The target is a macro domain-containing protein from Phascolarctobacterium faecium.

Target sequence: MITDKIQIILADITKINTDAIVCSSNKSLFKGSGLSKFIYEAAGAKSVEGEALKFAPLDEGAVCFTQGYNLPARYIIHTVVPNLYSLKLKDGYVQRFSLCYISILKLAEQLNLKTVAIPPLGIGHCGWRLEQMAQICIDSILWYLSKHPNVVLQELVLVCRNEVQKAAYKNYLESEELKNKFTGADNIE

Starting minibinder sequence: MKDDDDEYIDLYVRYDDSDDDDDDYVVARIYKNGKVLINDTEIAEEILQGKIKGKNPTLYIEESPDYTRKNKDEAIKYALDKIKKALKKFK

Predicted starting complex, target first:
Amino acid sequence: MITDKIQIILADITKINTDAIVCSSNKSLFKGSGLSKFIYEAAGAKSVEGEALKFAPLDEGAVCFTQGYNLPARYIIHTVVPNLYSLKLKDGYVQRFSLCYISILKLAEQLNLKTVAIPPLGIGHCGWRLEQMAQICIDSILWYLSKHPNVVLQELVLVCRNEVQKAAYKNYLESEELKNKFTGADNIE
Amino acid sequence: MKDDDDEYIDLYVRYDDSDDDDDDYVVARIYKNGKVLINDTEIAEEILQGKIKGKNPTLYIEESPDYTRKNKDEAIKYALDKIKKALKKFK
């Protein structure tokens, strides 16, 4: 079952020993605020920046990776989430957010990663609602896995800092809306 | 002598309607040597024009440990000026 690859846990993402963790980074890939700041500092911000700045600017929906440095994780996968606070927000922003997850999974395959930890993306100053993020995250992951049945990836860990975030993922995973999307979209009997 | 890449200020926007005080919007980094890294050039331009979404937006700076400016209001003005000049180069 493709959903068997998804785990939802309460944890400090900087202490998880997956092959990679994901960071919601700014386009210039320097240490920002929030979880990004926490990840950069735990890894060694000067080291992360020294590697990451060479990929800047990183477009919305794109990814790059750096070493994990002082993290237990081997790599940090950086992505840029569309910012809903932009007055000139371009059409296709949902698709660009989905592209973040698709790009993460493609990079994980390229790097032969078996385990990837992903925090809630974009729910701070990018303006995404928690439930909307959970829906886009899960839809994108399940779509990708359904199209790539032979991935090396064994586990995607959705890492939450509190029960509200965990509930958002669990509620959508257990929802009738999701069942209708991914059980073939055939009508309920 | 300190490496200029170690001396910078970061400009942030904080909004009252965000309860996630761990996730302020980072606008730009301004290095002592004049190099500027801008997060999103369109949002930076909106901030310079005073067109900031959210409730009661407040600008503030965070300084690298090795680069402390004494006057925070002057540091914000300095950062905004550097961003404005850098944005002309993206045009």
């Amino acid at each position: 079952m493709i959903t068997d690859k998804i785990q939802i846990i309460l944890a400090d993402i900087t202490k998880i020993n997956t092959d990679a963790i994901v960071c919601s980074s700014n386009k210039s890939l320097f240490k920002g605020s929030g979880l990004s700041k926490f990840i950069y500092e735990a890894a060694g911000a000067k080291s992360v920046e020294g590697e990451a700045l060479k990929f800047a600017p990183l477009d919305e929906g794109a990814v790059c990776f750096t070493q994990g440095y002082n993290l237990p994780a081997r790599y940090i996968i950086h992505t840029v989430v569309p910012n809903l606070y932009s007055l000139k927000l371009k059409d296709g922003y949902v698709q660009r957010f989905s592209l973040c997850y698709i790009s993460i999974l493609k990079l994980a395959e390229q790097l032969n990663l078996k385990t990837v930890a992903i925090p809630p993306l974009g729910i701070g100053h990018c303006g995404w609602r928690l439930e909307q993020m959970a829906q886009i995250c899960i839809d994108s992951i399940l779509w990708y896995l359904s199209k790539h049945p032979n991935v090396v990836l064994q586990e995607l860990v959705l890492v939450c800092r509190n029960e509200v975030q965990k509930a958002a993922y669990k509620n959508y995973l257990e929802s009738e809306e999701l069942k209708n999307k991914f059980t073939g979209a055939d009508n309920i009997e | 002598m300190k490496d200029d890449d170690d001396e910078y200020i970061d400009l942030y926007v904080r909004y009252d309607d965000s309860d996630d005080d761990d996730d302020d919007y980072v606008v730009a980094r301004i290095y002592k040597n004049g190099k500027v890294l801008i997060n999103d050039t369109e949002i930076a331009e909106e901030i310079l024009q005073g067109k900031i979404k959210g409730k009661n937006p407040t600008l503030y700076i965070e300084e690298s440990p090795d680069y402390t400016r004494k006057n925070k209001d002057e540091a914000i003005k300095y950062a905004l000026d550097k961003i404005k000049k850098a944005l002309k180069k993206f045009k």

Every structure and every effect on binding described here is a computer prediction, not a measurement.

## Candidate 1: N39D

N39D is predicted to be harmful. In the starting design, binder loop residue N39 rests against target N26 and hydrogen bonds to the backbone of target K27. Aspartate keeps that bond, adds one to the backbone of target S28, and shifts its packing to K27. Elsewhere, however, binder D20 loses its salt bridge to target R161, and binder Y25 comes off target H125. These losses may outweigh the local gain. The starting design remains the incumbent.

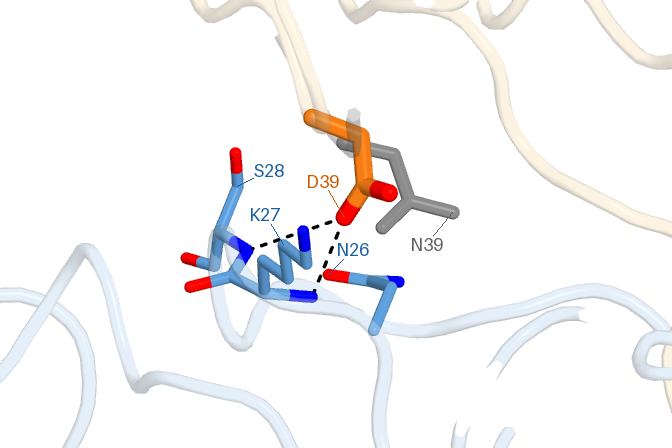
N39D beside target N26, K27 and S28, with the old side chain in gray, the new one in orange and target residues in blue. In every panel, a dashed line is a polar contact in that particular model; only those that persist from model to model count as bonds in the text.

## Candidate 2: V26F

Computed binding goes down with V26F. On the binder's second strand, valine and phenylalanine both lie against target N26 and F30, so the larger ring finds no new partner. Meanwhile, the backbone of binder I38 loses its hydrogen bond to target S28, and the binder's acidic loop around D20 trades several contacts. The extra bulk may nudge the surrounding interface out of position.

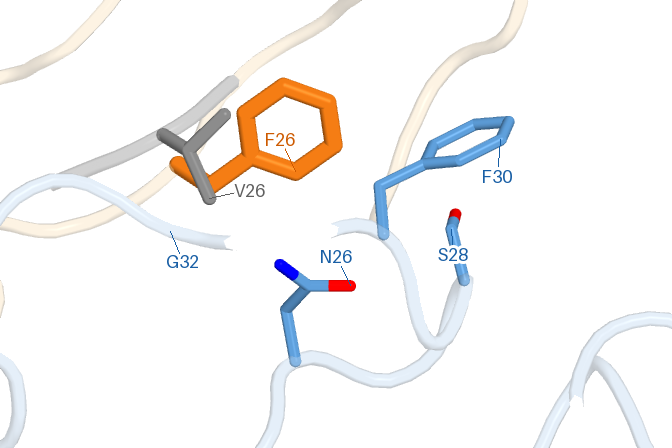
V26F with target N26, S28, F30 and G32.

## Candidate 3: Y12E+Y25I+L37A

Y12E+Y25I+L37A is expected to reduce affinity sharply. In the incumbent, these strand residues each cover a patch of target: Y12 lies over G32 and S33 and hydrogen bonds to the G32 backbone, Y25 meets H125, and L37 touches F30 and L53. The variant cannot be placed on the target with confidence. Removing so much packing surface is a plausible cause, though this candidate cannot apportion the blame.

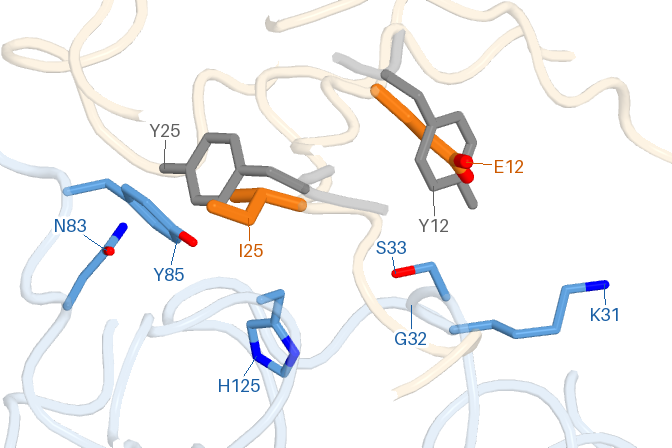
Y25I and Y12E with target K31, G32, S33, N83, Y85 and H125.

## Candidate 4: A28G

A28G is predicted to be harmless, but it offers no advantage and is not kept. Alanine on the binder's second strand only grazes target F30, as does glycine, which suggests that the methyl group contributes little.

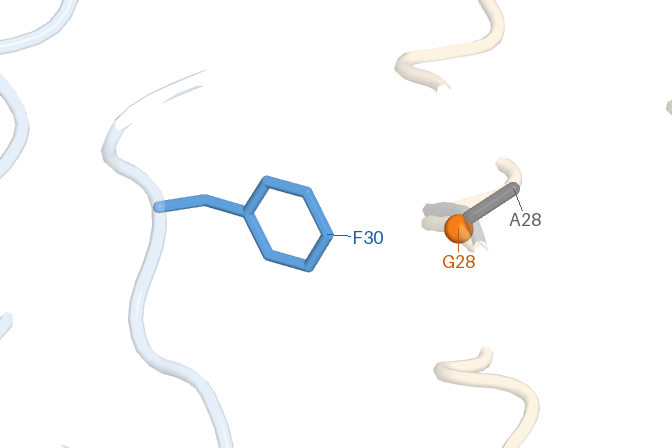
A28G next to target F30.

## Candidate 5: E46F

With E46F, computed binding goes down. E46, on the binder's first helix, sits against target S86 and L87 and hydrogen bonds to the backbone of L87 and K88. A carboxylate is a natural partner for exposed backbone amides in a loop, and a phenyl ring cannot replace those bonds. That may explain the decline, although the variant has no reliable pose to inspect.

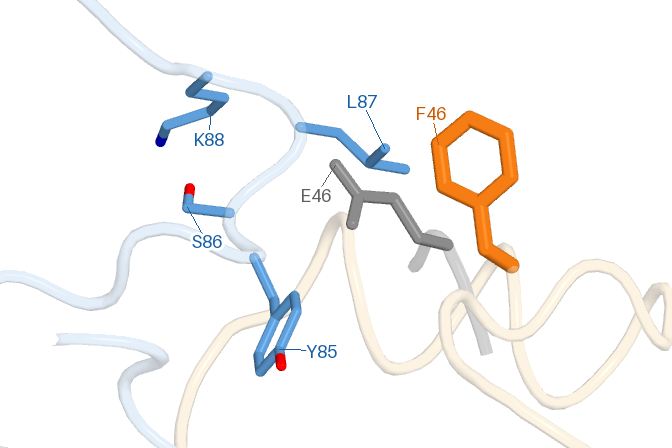
E46F beside target Y85, S86, L87 and K88.

## Candidate 6: K53Q

K53Q is expected to reduce affinity. The lysine, in a binder loop, lies along target Y85 and L87, whereas glutamine reaches only L87. Binder E46 also loses its bond to the backbone of target K88. Lysine's long hydrocarbon stem seems to provide useful packing here.

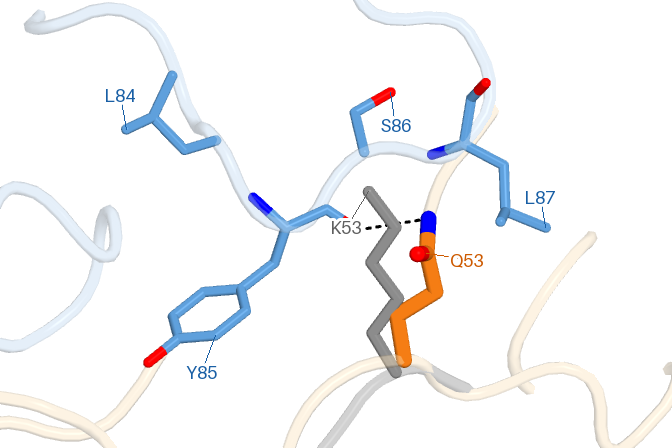
K53Q with target L84, Y85, S86 and L87.

## Candidate 7: Y25I

On its own, Y25I is predicted to be very harmful. The binder gives up the ring that rests on target H125, and no dependable bound arrangement emerges. A branched, nonpolar side chain is probably a poor substitute for a flat ring against histidine. This mutation alone could account for a drop like that of candidate 3, though that does not clear the other two.

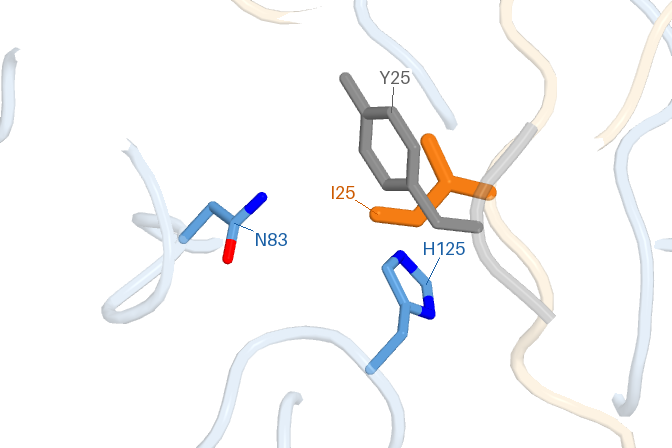
Y25I near target N83 and H125.

## Candidate 8: Y25T

Y25T also sends computed binding down from the incumbent, though less steeply than isoleucine. Threonine replaces the packing against target H125 with a hydrogen bond to its backbone, which isoleucine's side chain cannot form, and this may partly compensate for the missing ring. Binder D20 and I38 also lose their links to target R161 and S28, respectively.

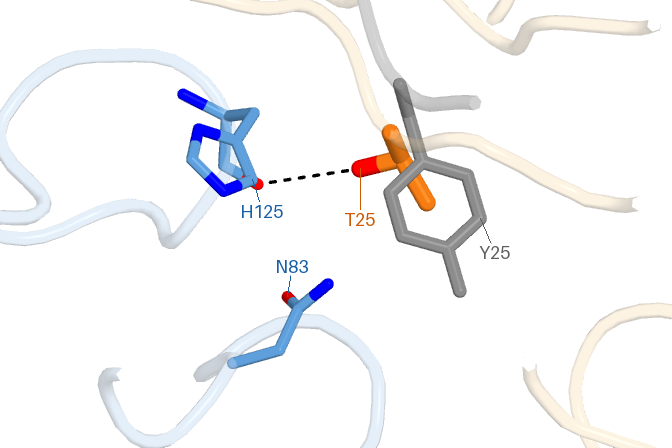
Y25T near target N83 and H125.

## Candidate 9: Y8W+Y12T+K53R

The combination Y8W+Y12T+K53R is predicted to be harmful. On the binder's first strand, Y8 only brushes target K31, while Y12 covers target G32 and S33; neither replacement holds a lasting contact. Binder R53 keeps target L87, loses Y85 and brings its positive charge near target K90. Binder R29 also loses its salt bridge to target E49. Any of these could contribute, and new contacts with target S28 apparently do not make up for them.

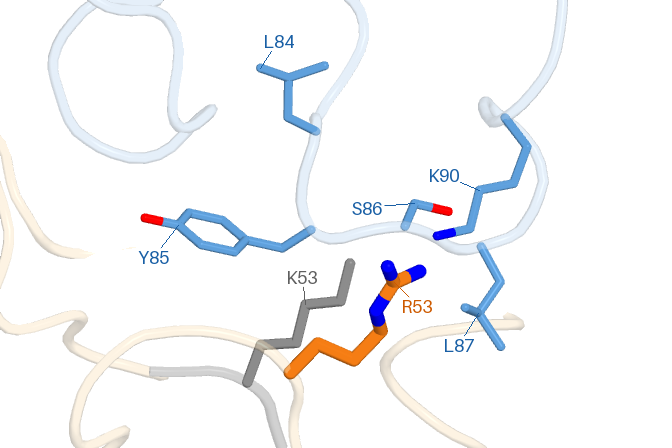
K53R with target L84, Y85, S86, L87 and K90.

## Candidate 10: R29Y

R29Y is expected to reduce affinity. From the binder's second strand, arginine both leans on target F30 and pairs with target E49. Tyrosine preserves the packing and hydrogen bonds to target N26 and the backbone of F30 and K31, but it cannot form the salt bridge. Binder Y12, Y25 and V26 each lose some packing too. The added hydrogen bonds seem to be worth less than the charge pair and the original fit.

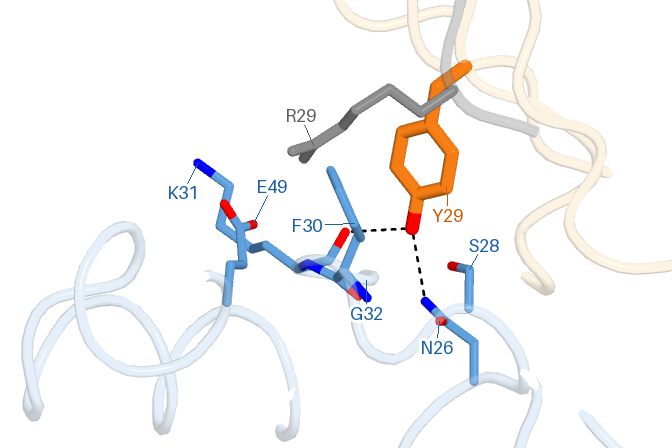
R29Y with target N26, F30, K31 and E49.

## Candidate 11: E46W

Computed binding goes down sharply with E46W. Like phenylalanine, tryptophan removes the binder carboxylate that bonds to the backbone of target L87 and K88. Its greater bulk may explain the greater penalty, but the modelled pose is too uncertain to show this.

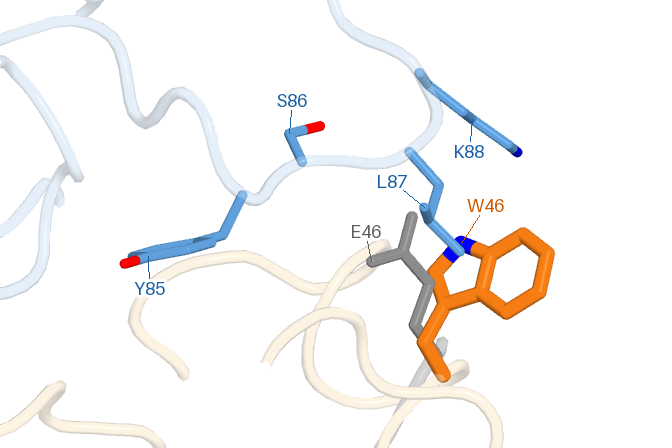
E46W beside target Y85, S86, L87 and K88.

## Candidate 12: D22E+L37K+E46A

Together, D22E+L37K+E46A are predicted to be harmful. In the incumbent, D22 pairs with target R161, L37 touches target F30 and L53, and E46 holds the target backbone at L87 and K88. The mutations lengthen the first side chain, put a charge on the second and truncate the third. With no trustworthy placement of the variant, their effects cannot be separated.

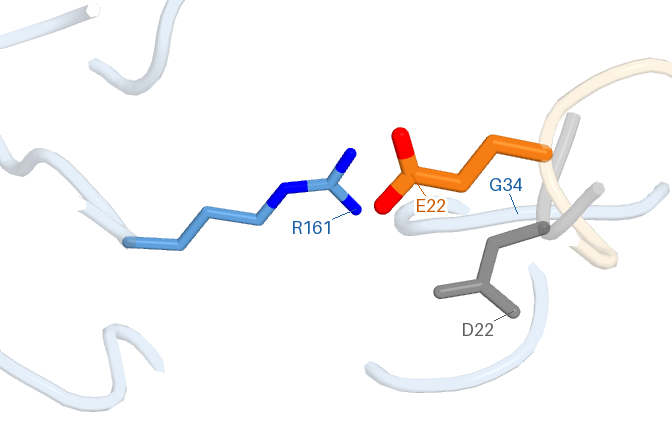
D22E near target G34 and R161, with the variant superimposed on the incumbent's pose.

## Candidate 13: R29G

R29G is expected to reduce affinity greatly. Glycine has no side chain to offer target F30 or E49, and the binder's position becomes uncertain. Tyrosine, which retains the F30 contact, costs less, suggesting that this packing matters alongside the charge. Glycine may also destabilize the binder's strand.

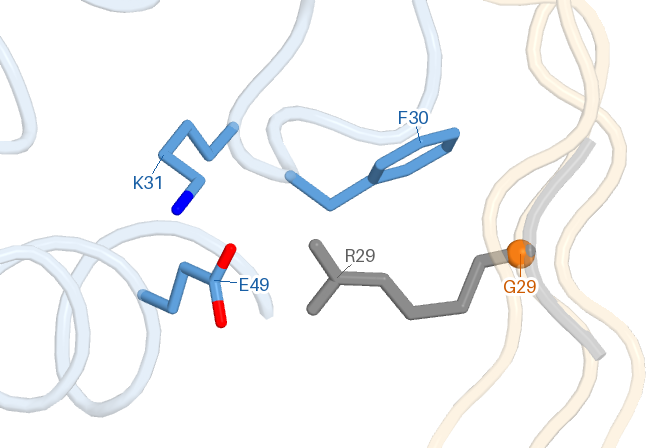
R29G near target F30, K31 and E49, with the variant overlaid on the incumbent's pose.

## Candidate 14: K51F

K51F takes computed binding down. Either side chain at this binder loop position touches target L87, so the more hydrophobic ring adds no partner. The salt bridge between binder D20 and target R161 disappears, but the local contacts do not explain the result.

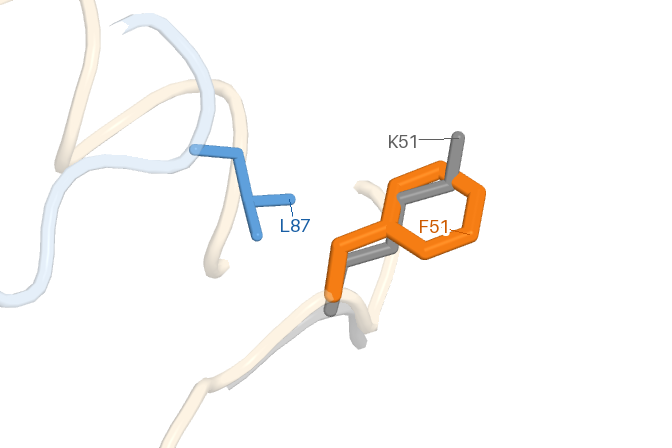
K51F next to target L87.

## Candidate 15: V13Y

Computed binding is essentially unchanged by V13Y. Neither residue at this position on the binder's first strand engages the target consistently. Elsewhere, binder Y15 gains a hydrogen bond to target N83, while binder D23 loses its packing against target G124. The starting design is still the incumbent.

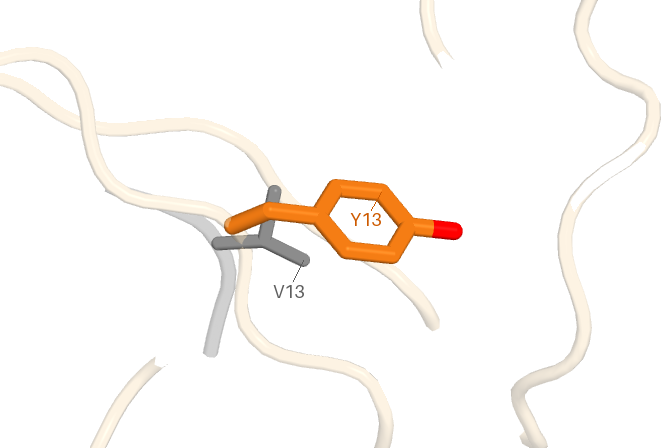
V13Y, with no target residue near enough to be drawn.

## Candidate 16: E62Q

E62Q is predicted to be helpful, and this variant becomes the incumbent. Glutamate on the binder's fourth strand forms a salt bridge with target K37, which the neutral glutamine scarcely reaches. Binder Y15 gains a hydrogen bond to target N83, and binder Y25 shifts from target H125 to C126, while binder D20 and I43 lose contacts. These exchanges do not clearly explain the gain. Removing a charge from a very acidic binder may help, and this salt bridge appears dispensable.

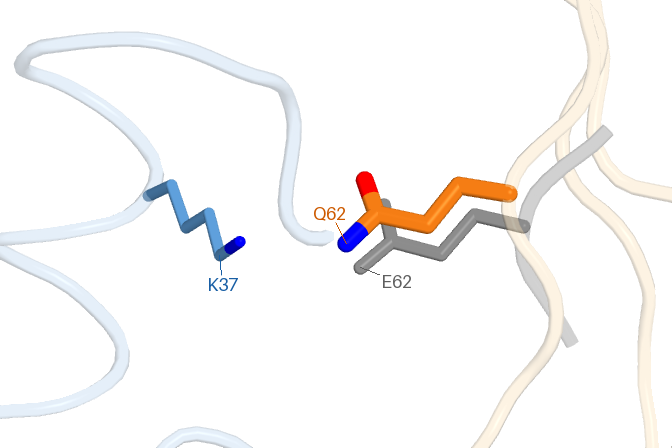
E62Q next to target K37.

## Candidate 17: Y12F+N39D+I52F

Added to E62Q, Y12F+N39D+I52F is expected to enhance affinity, and all three mutations join the incumbent. Binder F12 still covers target G32 and S33 without tyrosine's hydrogen bond. Binder D39 nestles against target N26 and K27 and bonds to the backbone of K27 and S28, as well as the S28 hydroxyl. Binder loop position 52 makes no persistent target contact before or after.

The acidic loop also finds new partners: binder D17 hydrogen bonds to target Y85 and R129, and binder S18 to the backbone of target I123. Binder Y15 and Y25 both lose contact with target N83. Since N39D alone is predicted to harm the starting design, either its effect depends on context or the other mutations outweigh it. None of the three can be credited individually.

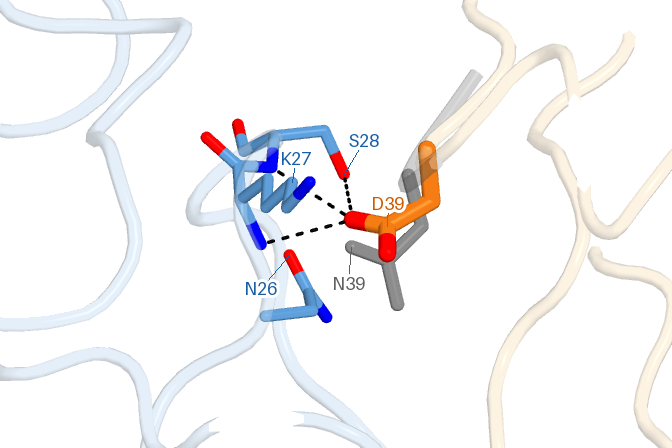
N39D with target N26, K27 and S28.

## Candidate 18: E7R+Y15F+K53G

With E7R+Y15F+K53G, computed binding goes down steeply, and the incumbent stands. All three positions lie in binder loops. Position 7 has no stable target contact in either form, and F15 rests on target Y85 as Y15 does. The clearest change is at binder K53, whose packing along target Y85 and L87 and bond to the L84 backbone give way to a hydrogen bond between the glycine and Y85 backbones.

Binder F52 now touches target Y85, but binder D17, S18 and D19 lose bonds to target R129 or I123. Losing the lysine is a plausible cause, consistent with K53Q, although K53G is not tested alone.

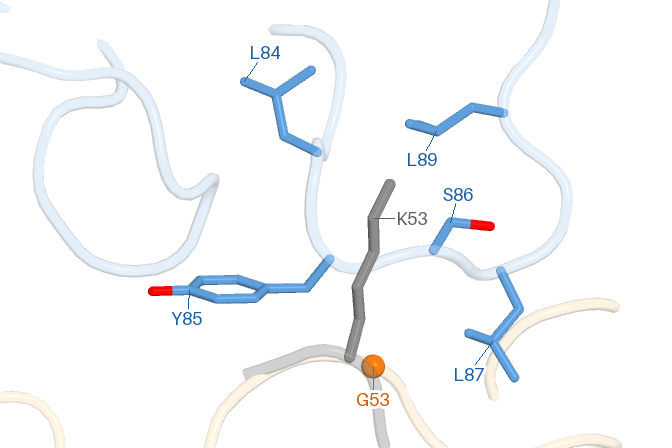
K53G with target L84, Y85, S86, L87 and L89.

## The final design

The best design is candidate 17, which carries Y12F+N39D+I52F+E62Q. Its computed binding is far above that of the starting design.

Final sequence: MKDDDDEYIDLFVRYDDSDDDDDDYVVARIYKNGKVLIDDTEIAEEILQGKFKGKNPTLYIQESPDYTRKNKDEAIKYALDKIKKALKKFK

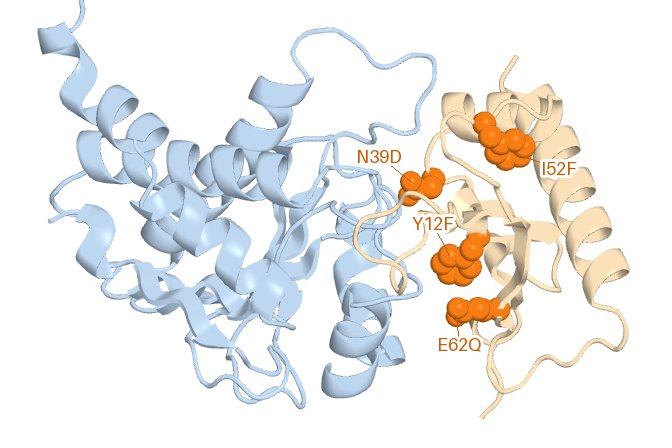
The whole final complex, with the target in pale blue, the binder in pale orange and side chains that differ from the start as orange spheres.

## What this target wants from a binder

The predictions favor strands that present rings and nonpolar surface to the target's loops: an aromatic residue at binder position 12 over target G32 and S33, tyrosine at 25 against target H125, and a compact valine at 26 beside target N26 and F30. Binder R29 serves both target F30 and E49. Binder L37 also covers F30, though it is only ever mutated in combination.

The target loop from L84 to K88 appears to prefer long, flexible binder side chains, with E46 bonding to its backbone and K51 and K53 packing along it. In the best model, binder residues D17 to D23 supply hydrogen bonds along target I123 to H125 and salt bridges to target R129 and R161. Neutral glutamine is favored over glutamate at binder position 62, while F12, D39 and F52 are supported only as a set alongside it.

The predictions argue against aromatic replacements at binder positions 26, 29, 46 and 51, against removing the ring at 25, and against shortening the side chains at 29 and 53. They also caution against adding a local hydrogen bond at the expense of packing elsewhere in the interface.